User: The target is an ArsR family transcriptional regulator from Desulfovibrionaceae.

Target sequence: MHLMEQLAERLKGLSDPTRLRLLALLDCGELCICDLMEALSLPQSKVSRHMSFLKKSGWVTSHRKGKWVYYTLADPDDQLQVAILTTLREYLPNLAVGAEDHERLKQYLKIKNADSCG

Starting minibinder: MILEIKAREYISKKGNRYLGILVFFRNDKTGEPEAKFFLYKFENGEWVLKEEVEAQPELFAVSPYSPDEEKFLQLQKDLIDAIVEDLEN

The two are predicted to dock like this:
Amino acid sequence: MHLMEQLAERLKGLSDPTRLRLLALLDCGELCICDLMEALSLPQSKVSRHMSFLKKSGWVTSHRKGKWVYYTLADPDDQLQVAILTTLREYLPNLAVGAEDHERLKQYLKIKNADSCG
Amino acid sequence: MILEIKAREYISKKGNRYLGILVFFRNDKTGEPEAKFFLYKFENGEWVLKEEVEAQPELFAVSPYSPDEEKFLQLQKDLIDAIVEDLEN
Repeated sequence: MHLMEQLAERLKGLSDPTRLRLLALLDCGELCICDLMEALSLPQSKVSRHMSFLKKSGWVTSHRKGKWVYYTLADPDDQLQVAILTTLREYLPNLAVGAEDHERLKQYLKIKNADSCG
Repeated sequence: MILEIKAREYISKKGNRYLGILVFFRNDKTGEPEAKFFLYKFENGEWVLKEEVEAQPELFAVSPYSPDEEKFLQLQKDLIDAIVEDLEN
């Protein structure tokens, strides 16, 4: 119904450096909140807020796997969202801050138990 | 089904009144614990919702039915502080 408002909300979801870093991490696969907190070195309050924005704006979704909730990139709803996501995937890996995030995540995943968020 | 709820008023440095409500509940369809936070600002005689956050229970639940009270209250404080800082700066 309100396509211009929907577009504005989707773009608001992307208008934050932390949320772009979260999307770059989720491009690699599903992650739980502990993974995201560790990769970004941020507390639960901040990660939860950003993930709620990303869910509300249609960029991420979640599902329960065992006792933990995992996040993934949402399947795009329309052609414009597909185009935006495709463009972000081309440019986000070229940003140096993303490499640091991925390295922290990589080291954390080596240590954590495969079935736990902590 | 609501299992725990905490409400906290906060007055910012600029004198604005906020109400933070953090809810720990069990989803009736899935049976799984969930948590949500709501921040209201008092504007023109009424409470206006400014932000809704899904808080992940796995970091503060001690069972499917109860949160760790200290972590629950700390999360509430942290969410209020973060949202108010963004709204006012």

Reply: Every structure and binding outcome here is a computed prediction, not a measurement.

User: What does replacing binder Ala82 with Met do?

Reply: Ala82, on the binder's helix, only grazes target Arg49. With Met, predicted affinity is about unchanged, so the parent sequence stays. Met reaches target Ser45, Lys46 and Arg49, but binder Leu79 loses contact with Arg49, which may cancel the gain.

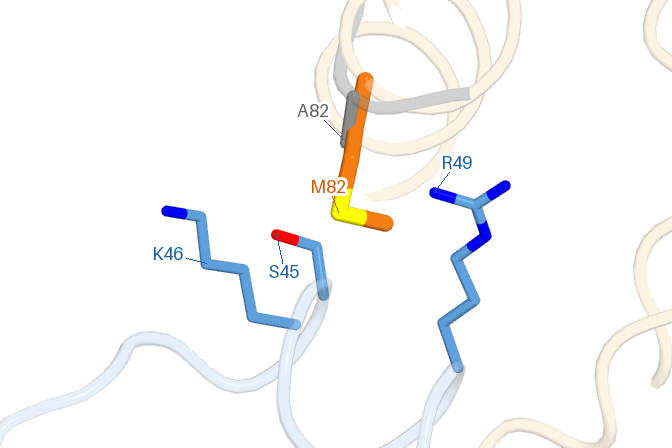
Ala82 to Met, with the old side chain gray, the new one orange, and target Ser45, Lys46 and Arg49 blue. The close-ups each come from a single predicted structure, whose polar contacts are dashed; the text goes by what most predictions agree on, which may be fewer bonds.

User: And Leu3 to Tyr?

Reply: Leu3, in the binder's first strand, has no stable target contact. Predicted affinity falls sharply, and the replacement is dropped. No reliable pose emerges; the larger ring may disturb the binder's own fold.

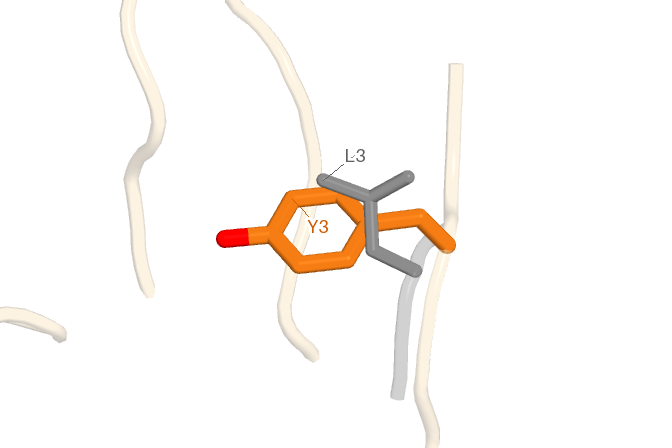
Leu3 to Tyr, with the variant overlaid on the earlier design's pose.

User: What about Val62 to Lys?

Reply: Val62 sits in a binder loop without lasting target contact. The predicted effect is about neutral, and Val stays. Lys finds no steady partner on the target either.

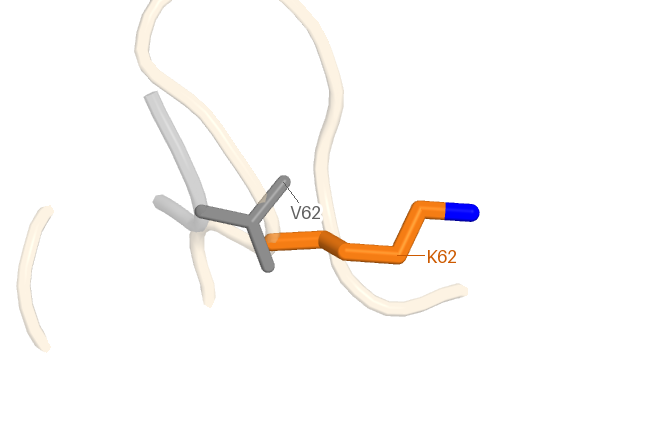
Val62 to Lys, with no target residue close enough to draw.

User: Val53 to Met?

Reply: Val53, in the binder's fourth strand, rests against target Ser48 and Arg49. Predicted binding is weaker, so Val is retained. The variant cannot be placed reliably, but this spot may suit a short, branched side chain better than a long one.

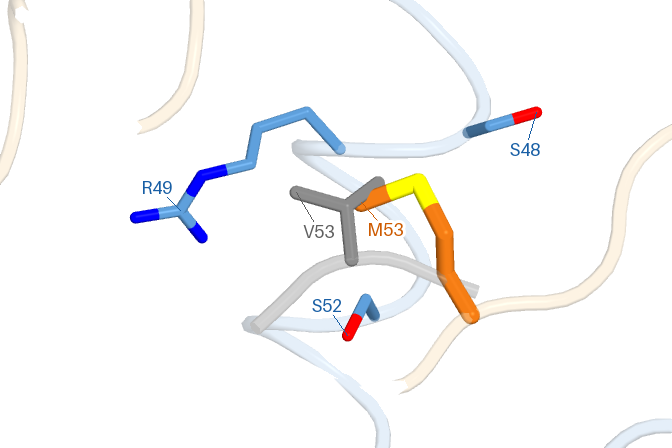
Val53 to Met, near target Ser48, Arg49 and Ser52.

User: How does Ile83 to Gly fare?

Reply: Ile83, on the binder's helix, lies against target Arg49. Gly is strongly disfavored by the calculation and is not kept. The pose is uncertain, though losing the side chain probably removes packing and loosens the helix.

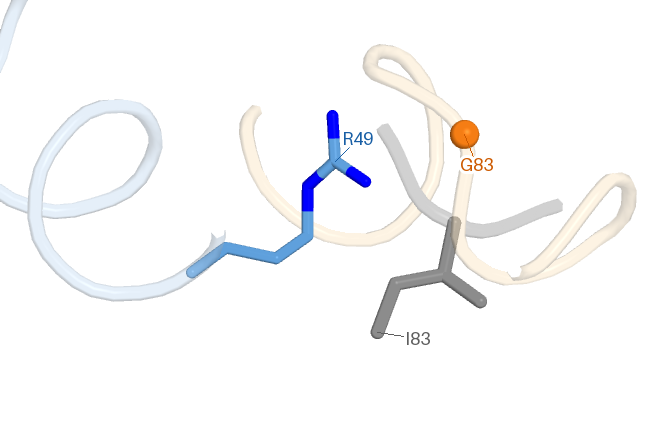
Ile83 to Gly, beside target Arg49.

User: What happens with Ala82 to Asp?

Reply: This is again the binder alanine that just brushes target Arg49. Predicted affinity rises greatly, and the variant becomes the parent sequence. Asp82 forms a hydrogen bond with target Ser45 and a salt bridge with target Lys46. Met reaches the same residues without benefit, so the gain likely comes from a carboxylate matching their hydroxyl and positive charge.

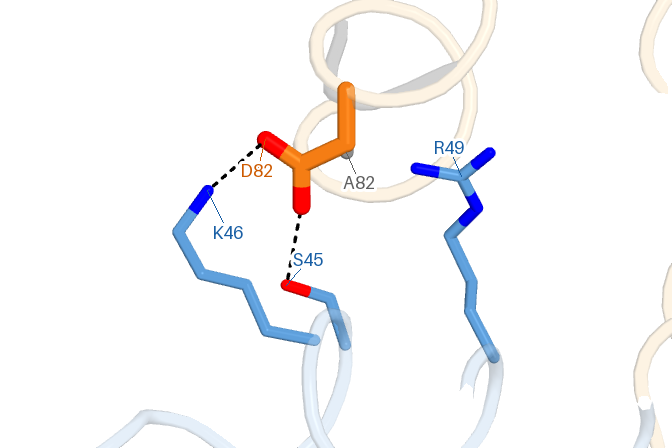
Ala82 to Asp, with target Ser45, Lys46 and Arg49.

User: And Glu4 to His?

Reply: Glu4, in the binder's first strand, makes no consistent target contact. The predicted effect is positive, and His4 joins the parent sequence. His has no steady target contact either. Elsewhere, binder Glu32 regains the salt bridge to target Arg64 seen in the starting design, while binder Leu59 loses touch with target Cys34. The benefit may be indirect, but its cause is unclear.

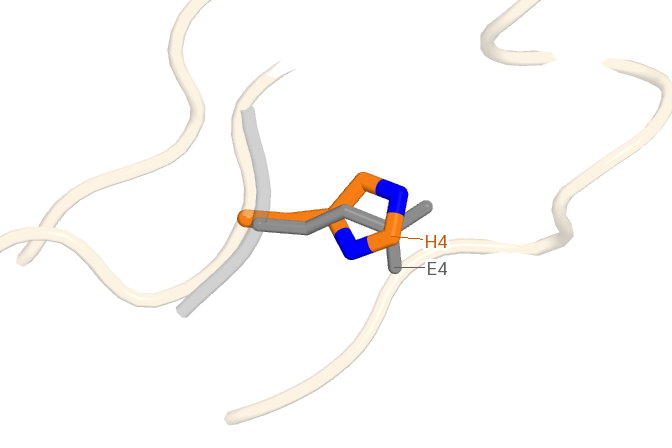
Glu4 to His, with no target residue within drawing range.

User: What about Glu54 to Tyr?

Reply: Glu54, in the binder's fourth strand, has a backbone hydrogen bond with target Ser52 and lies along target Lys55, forming a salt bridge. Predicted affinity is lower with Tyr, so Glu stays. Tyr keeps the backbone bond and touches both residues, but that packing apparently cannot replace the charge pair.

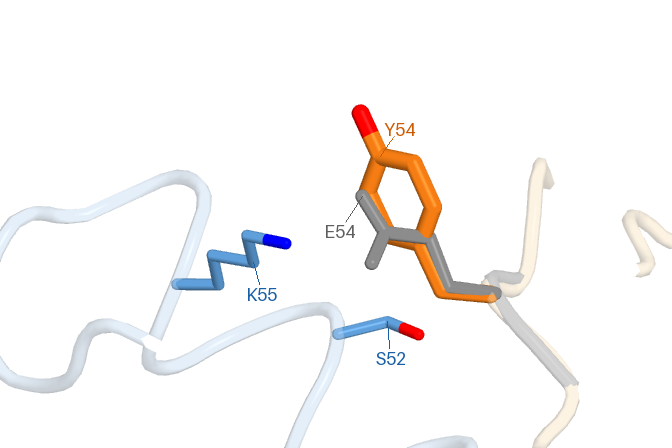
Glu54 to Tyr, beside target Ser52 and Lys55.

User: Leu59 to Asp?

Reply: Leu59, in a binder loop, nestles against target Ile33 and Gln44. Predicted binding is much weaker, and the variant is set aside. Asp still touches Ile33, adds contact and a hydrogen bond with target Tyr71, and makes a backbone hydrogen bond with Gln44. Other contacts rearrange, with some gained at target Lys56, but binder Glu54 loses its salt bridge to target Lys55. That loss, and placing a charge against nonpolar Ile33, probably outweigh the new bonds.

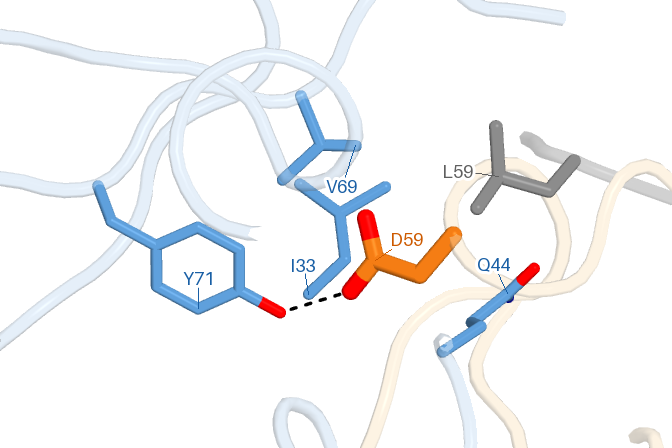
Leu59 to Asp, with the old binder overlaid on the new pose, near target Ile33, Gln44, Val69 and Tyr71.

User: How about Leu75 to Tyr?

Reply: Leu75, on the binder's helix, contacts target Gln44 and Ser45. The predicted effect is negative, and Leu remains. Tyr keeps both contacts and adds a hydrogen bond to target Ser48. However, binder Glu32 loses its salt bridge to target Arg64, and binder Glu54 its packing against target Lys55, suggesting that the bulkier ring strains the fit elsewhere.

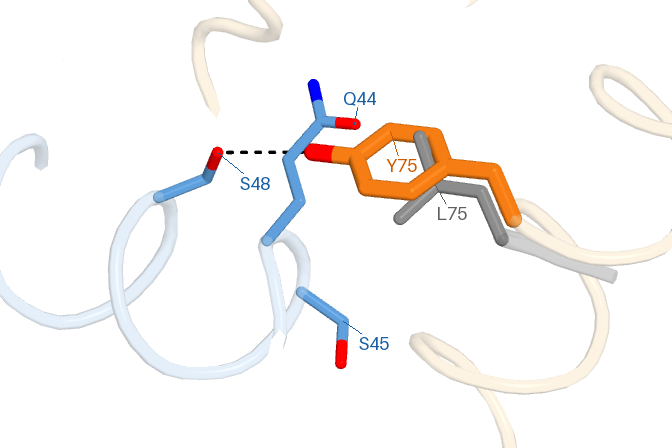
Leu75 to Tyr, with target Gln44, Ser45 and Ser48.

User: What does Glu54 to Leu do?

Reply: Binder Glu54 pairs with target Lys55 and has its backbone bond to target Ser52. Predicted affinity falls, leaving the parent sequence as it is. Leu retains only the backbone bond, so losing Lys55 is the likely cost.

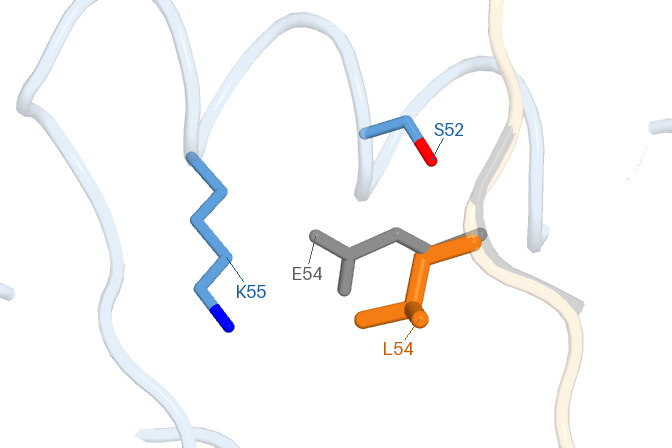
Glu54 to Leu, near target Ser52 and Lys55.

User: And Leu19 to Lys?

Reply: Leu19, in the binder's second strand, has no persistent target contact. Predicted binding is stronger, and Lys19 is carried forward with His4 and Asp82. Lys does not steadily engage the target either, so the contacts do not explain the gain.

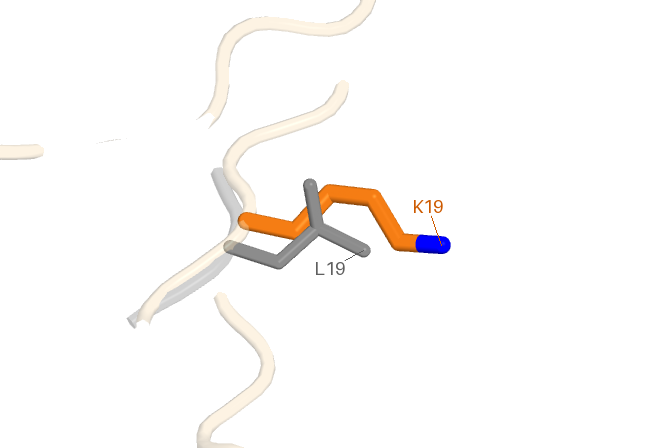
Leu19 to Lys, with no target residue near enough to show.

User: Glu54 to Thr?

Reply: In the new parent sequence, Glu54 still engages target Ser52 and Lys55. Thr is disfavored by the calculation and is not adopted. The backbone bond to Ser52 survives, but contact with Lys55 disappears, presumably because Thr is short and uncharged.

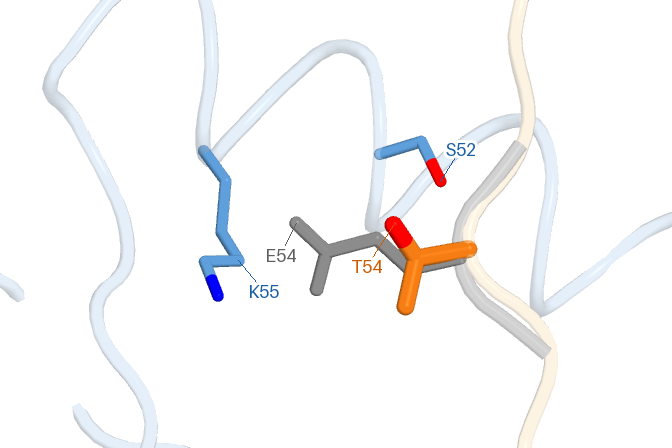
Glu54 to Thr, beside target Ser52 and Lys55.

User: What about Glu58 to Ile?

Reply: Glu58, in a binder loop, forms a salt bridge with target Arg64 and leans on target Trp68. Predicted affinity holds about level, and Glu stays. Ile keeps the Trp68 contact without the salt bridge. Either that bridge adds little, or nonpolar contact with the ring makes up for it.

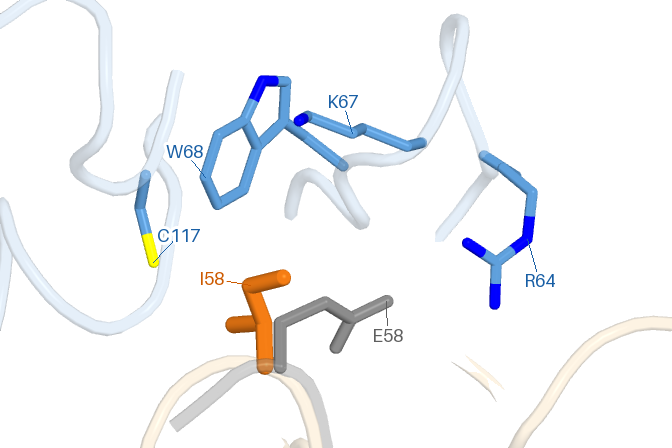
Glu58 to Ile, with target Arg64, Lys67, Trp68 and Cys117.

User: How does Ile83 to Arg fare?

Reply: Binder Ile83 offers a nonpolar surface to target Arg49. Predicted affinity is far lower with Arg, so Ile is retained. There is no dependable pose to inspect. Repulsion between the arginines is plausible, and together with the Gly variant this suggests a need for hydrophobic bulk here.

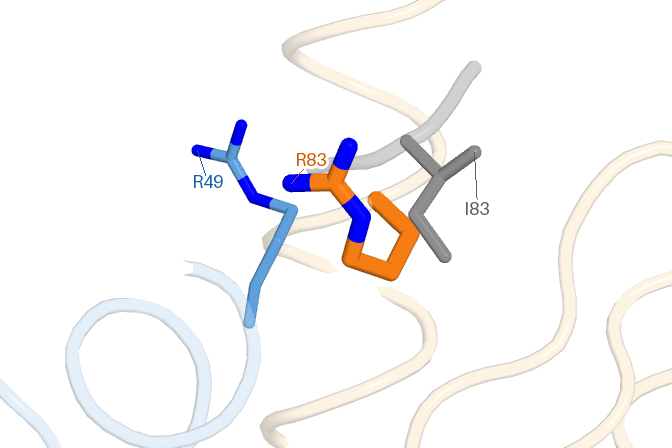
Ile83 to Arg, beside target Arg49.

User: And Glu54 to Leu, now with Lys19 in the binder?

Reply: Glu54 has the same contacts with target Ser52 and Lys55 as before. Predicted binding is again weaker, and Glu remains. Leu keeps just the Ser52 backbone bond, so the apparent need for the Lys55 pairing persists in this background.

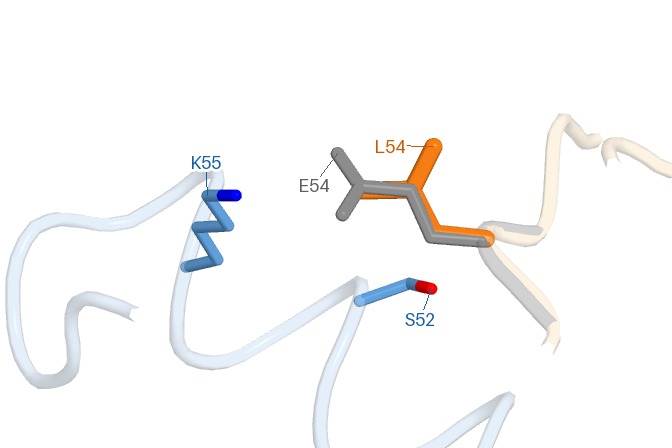
Glu54 to Leu, with target Ser52 and Lys55.

User: What happens with Glu54 to His?

Reply: The replaced residue is the same binder glutamate that links to target Ser52 and Lys55. The predicted effect is strongly negative, and His is dropped. It keeps the Ser52 backbone bond but loses Lys55, and the pose shifts. Backbone bonding to target Gln44 passes from binder Gln56 to Glu58 and Leu59, while binder Val53 leaves target Ser48 and Gln56 leaves target Ile33. This rearrangement may explain why His costs more than the other replacements here.

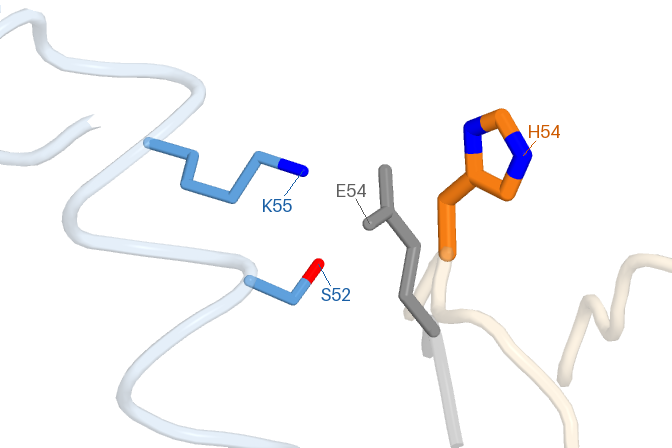
Glu54 to His, near target Ser52 and Lys55.

User: Asp82 to Pro?

Reply: Binder Asp82 hydrogen-bonds to target Ser45 and pairs with target Lys46. Predicted affinity falls steeply, so Asp stays. No trustworthy pose results. Pro lacks the carboxylate and the backbone hydrogen used in helical bonding, so it probably sacrifices both contacts and distorts the helix.

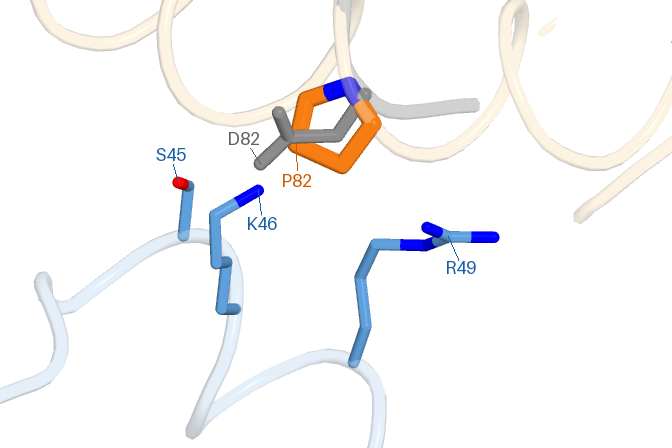
Asp82 to Pro, with the variant overlaid on the earlier design's pose, near target Ser45, Lys46 and Arg49.

User: How about Ala55 to Asn?

Reply: Ala55, in a binder loop, lightly touches target Gln44 and Ser48. Predicted affinity is lower, and Ala is kept. Asn makes the same faint contacts, which leave the decline unexplained.

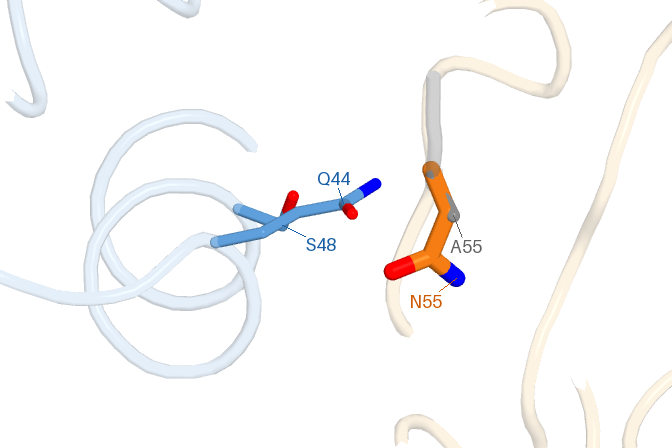
Ala55 to Asn, beside target Gln44 and Ser48.

User: Which design comes out best, and what does this target want from a binder?

Reply: The best carries Glu4 to His, Leu19 to Lys and Ala82 to Asp. Its predicted binding is much stronger than the starting design's, and its interface is modelled with confidence.

Final sequence: MILHIKAREYISKKGNRYKGILVFFRNDKTGEPEAKFFLYKFENGEWVLKEEVEAQPELFAVSPYSPDEEKFLQLQKDLIDDIVEDLEN

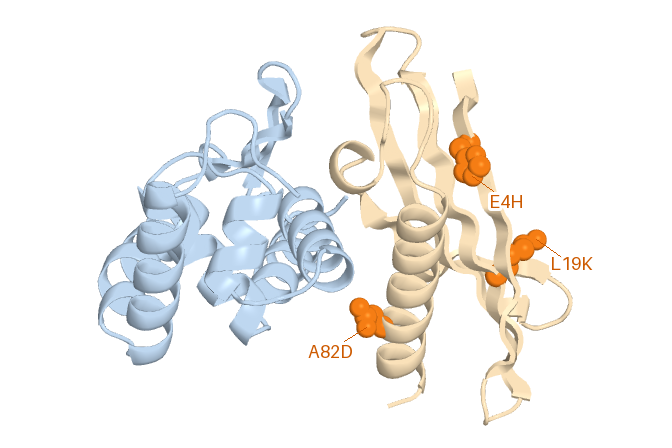
The whole final complex, with the target pale blue, the binder pale orange and the side chains that differ from the start as orange spheres.

The predictions favor acidic side chains facing the target's basic ones. The best-supported pairs are binder Asp82 with target Lys46, aided by a hydrogen bond to target Ser45, and binder Glu54 with target Lys55. Binder Glu51 and Asp86 also pair with target Arg49, and binder Glu32 with target Arg64, although no variant tests them. Binder position 58 tolerates Ile as well as Glu.

Among these charges, the predictions favor aliphatic side chains of moderate size: binder Val53 and Ile83 against target Arg49, binder Leu59 against target Ile33, and binder Leu75 against target Gln44 and Ser45. Away from the interface, binder His4 and Lys19 are favored for unclear reasons.

In the binder, the calculations argue against losing the negative charge at 54, placing Asp at 59 or Arg at 83, putting Pro at 82 or Gly at 83 in the helix, and using the larger residues tried at 3, 53, 55 and 75. Extra hydrogen bonds bring no predicted gain in the variants that also lose established salt bridges.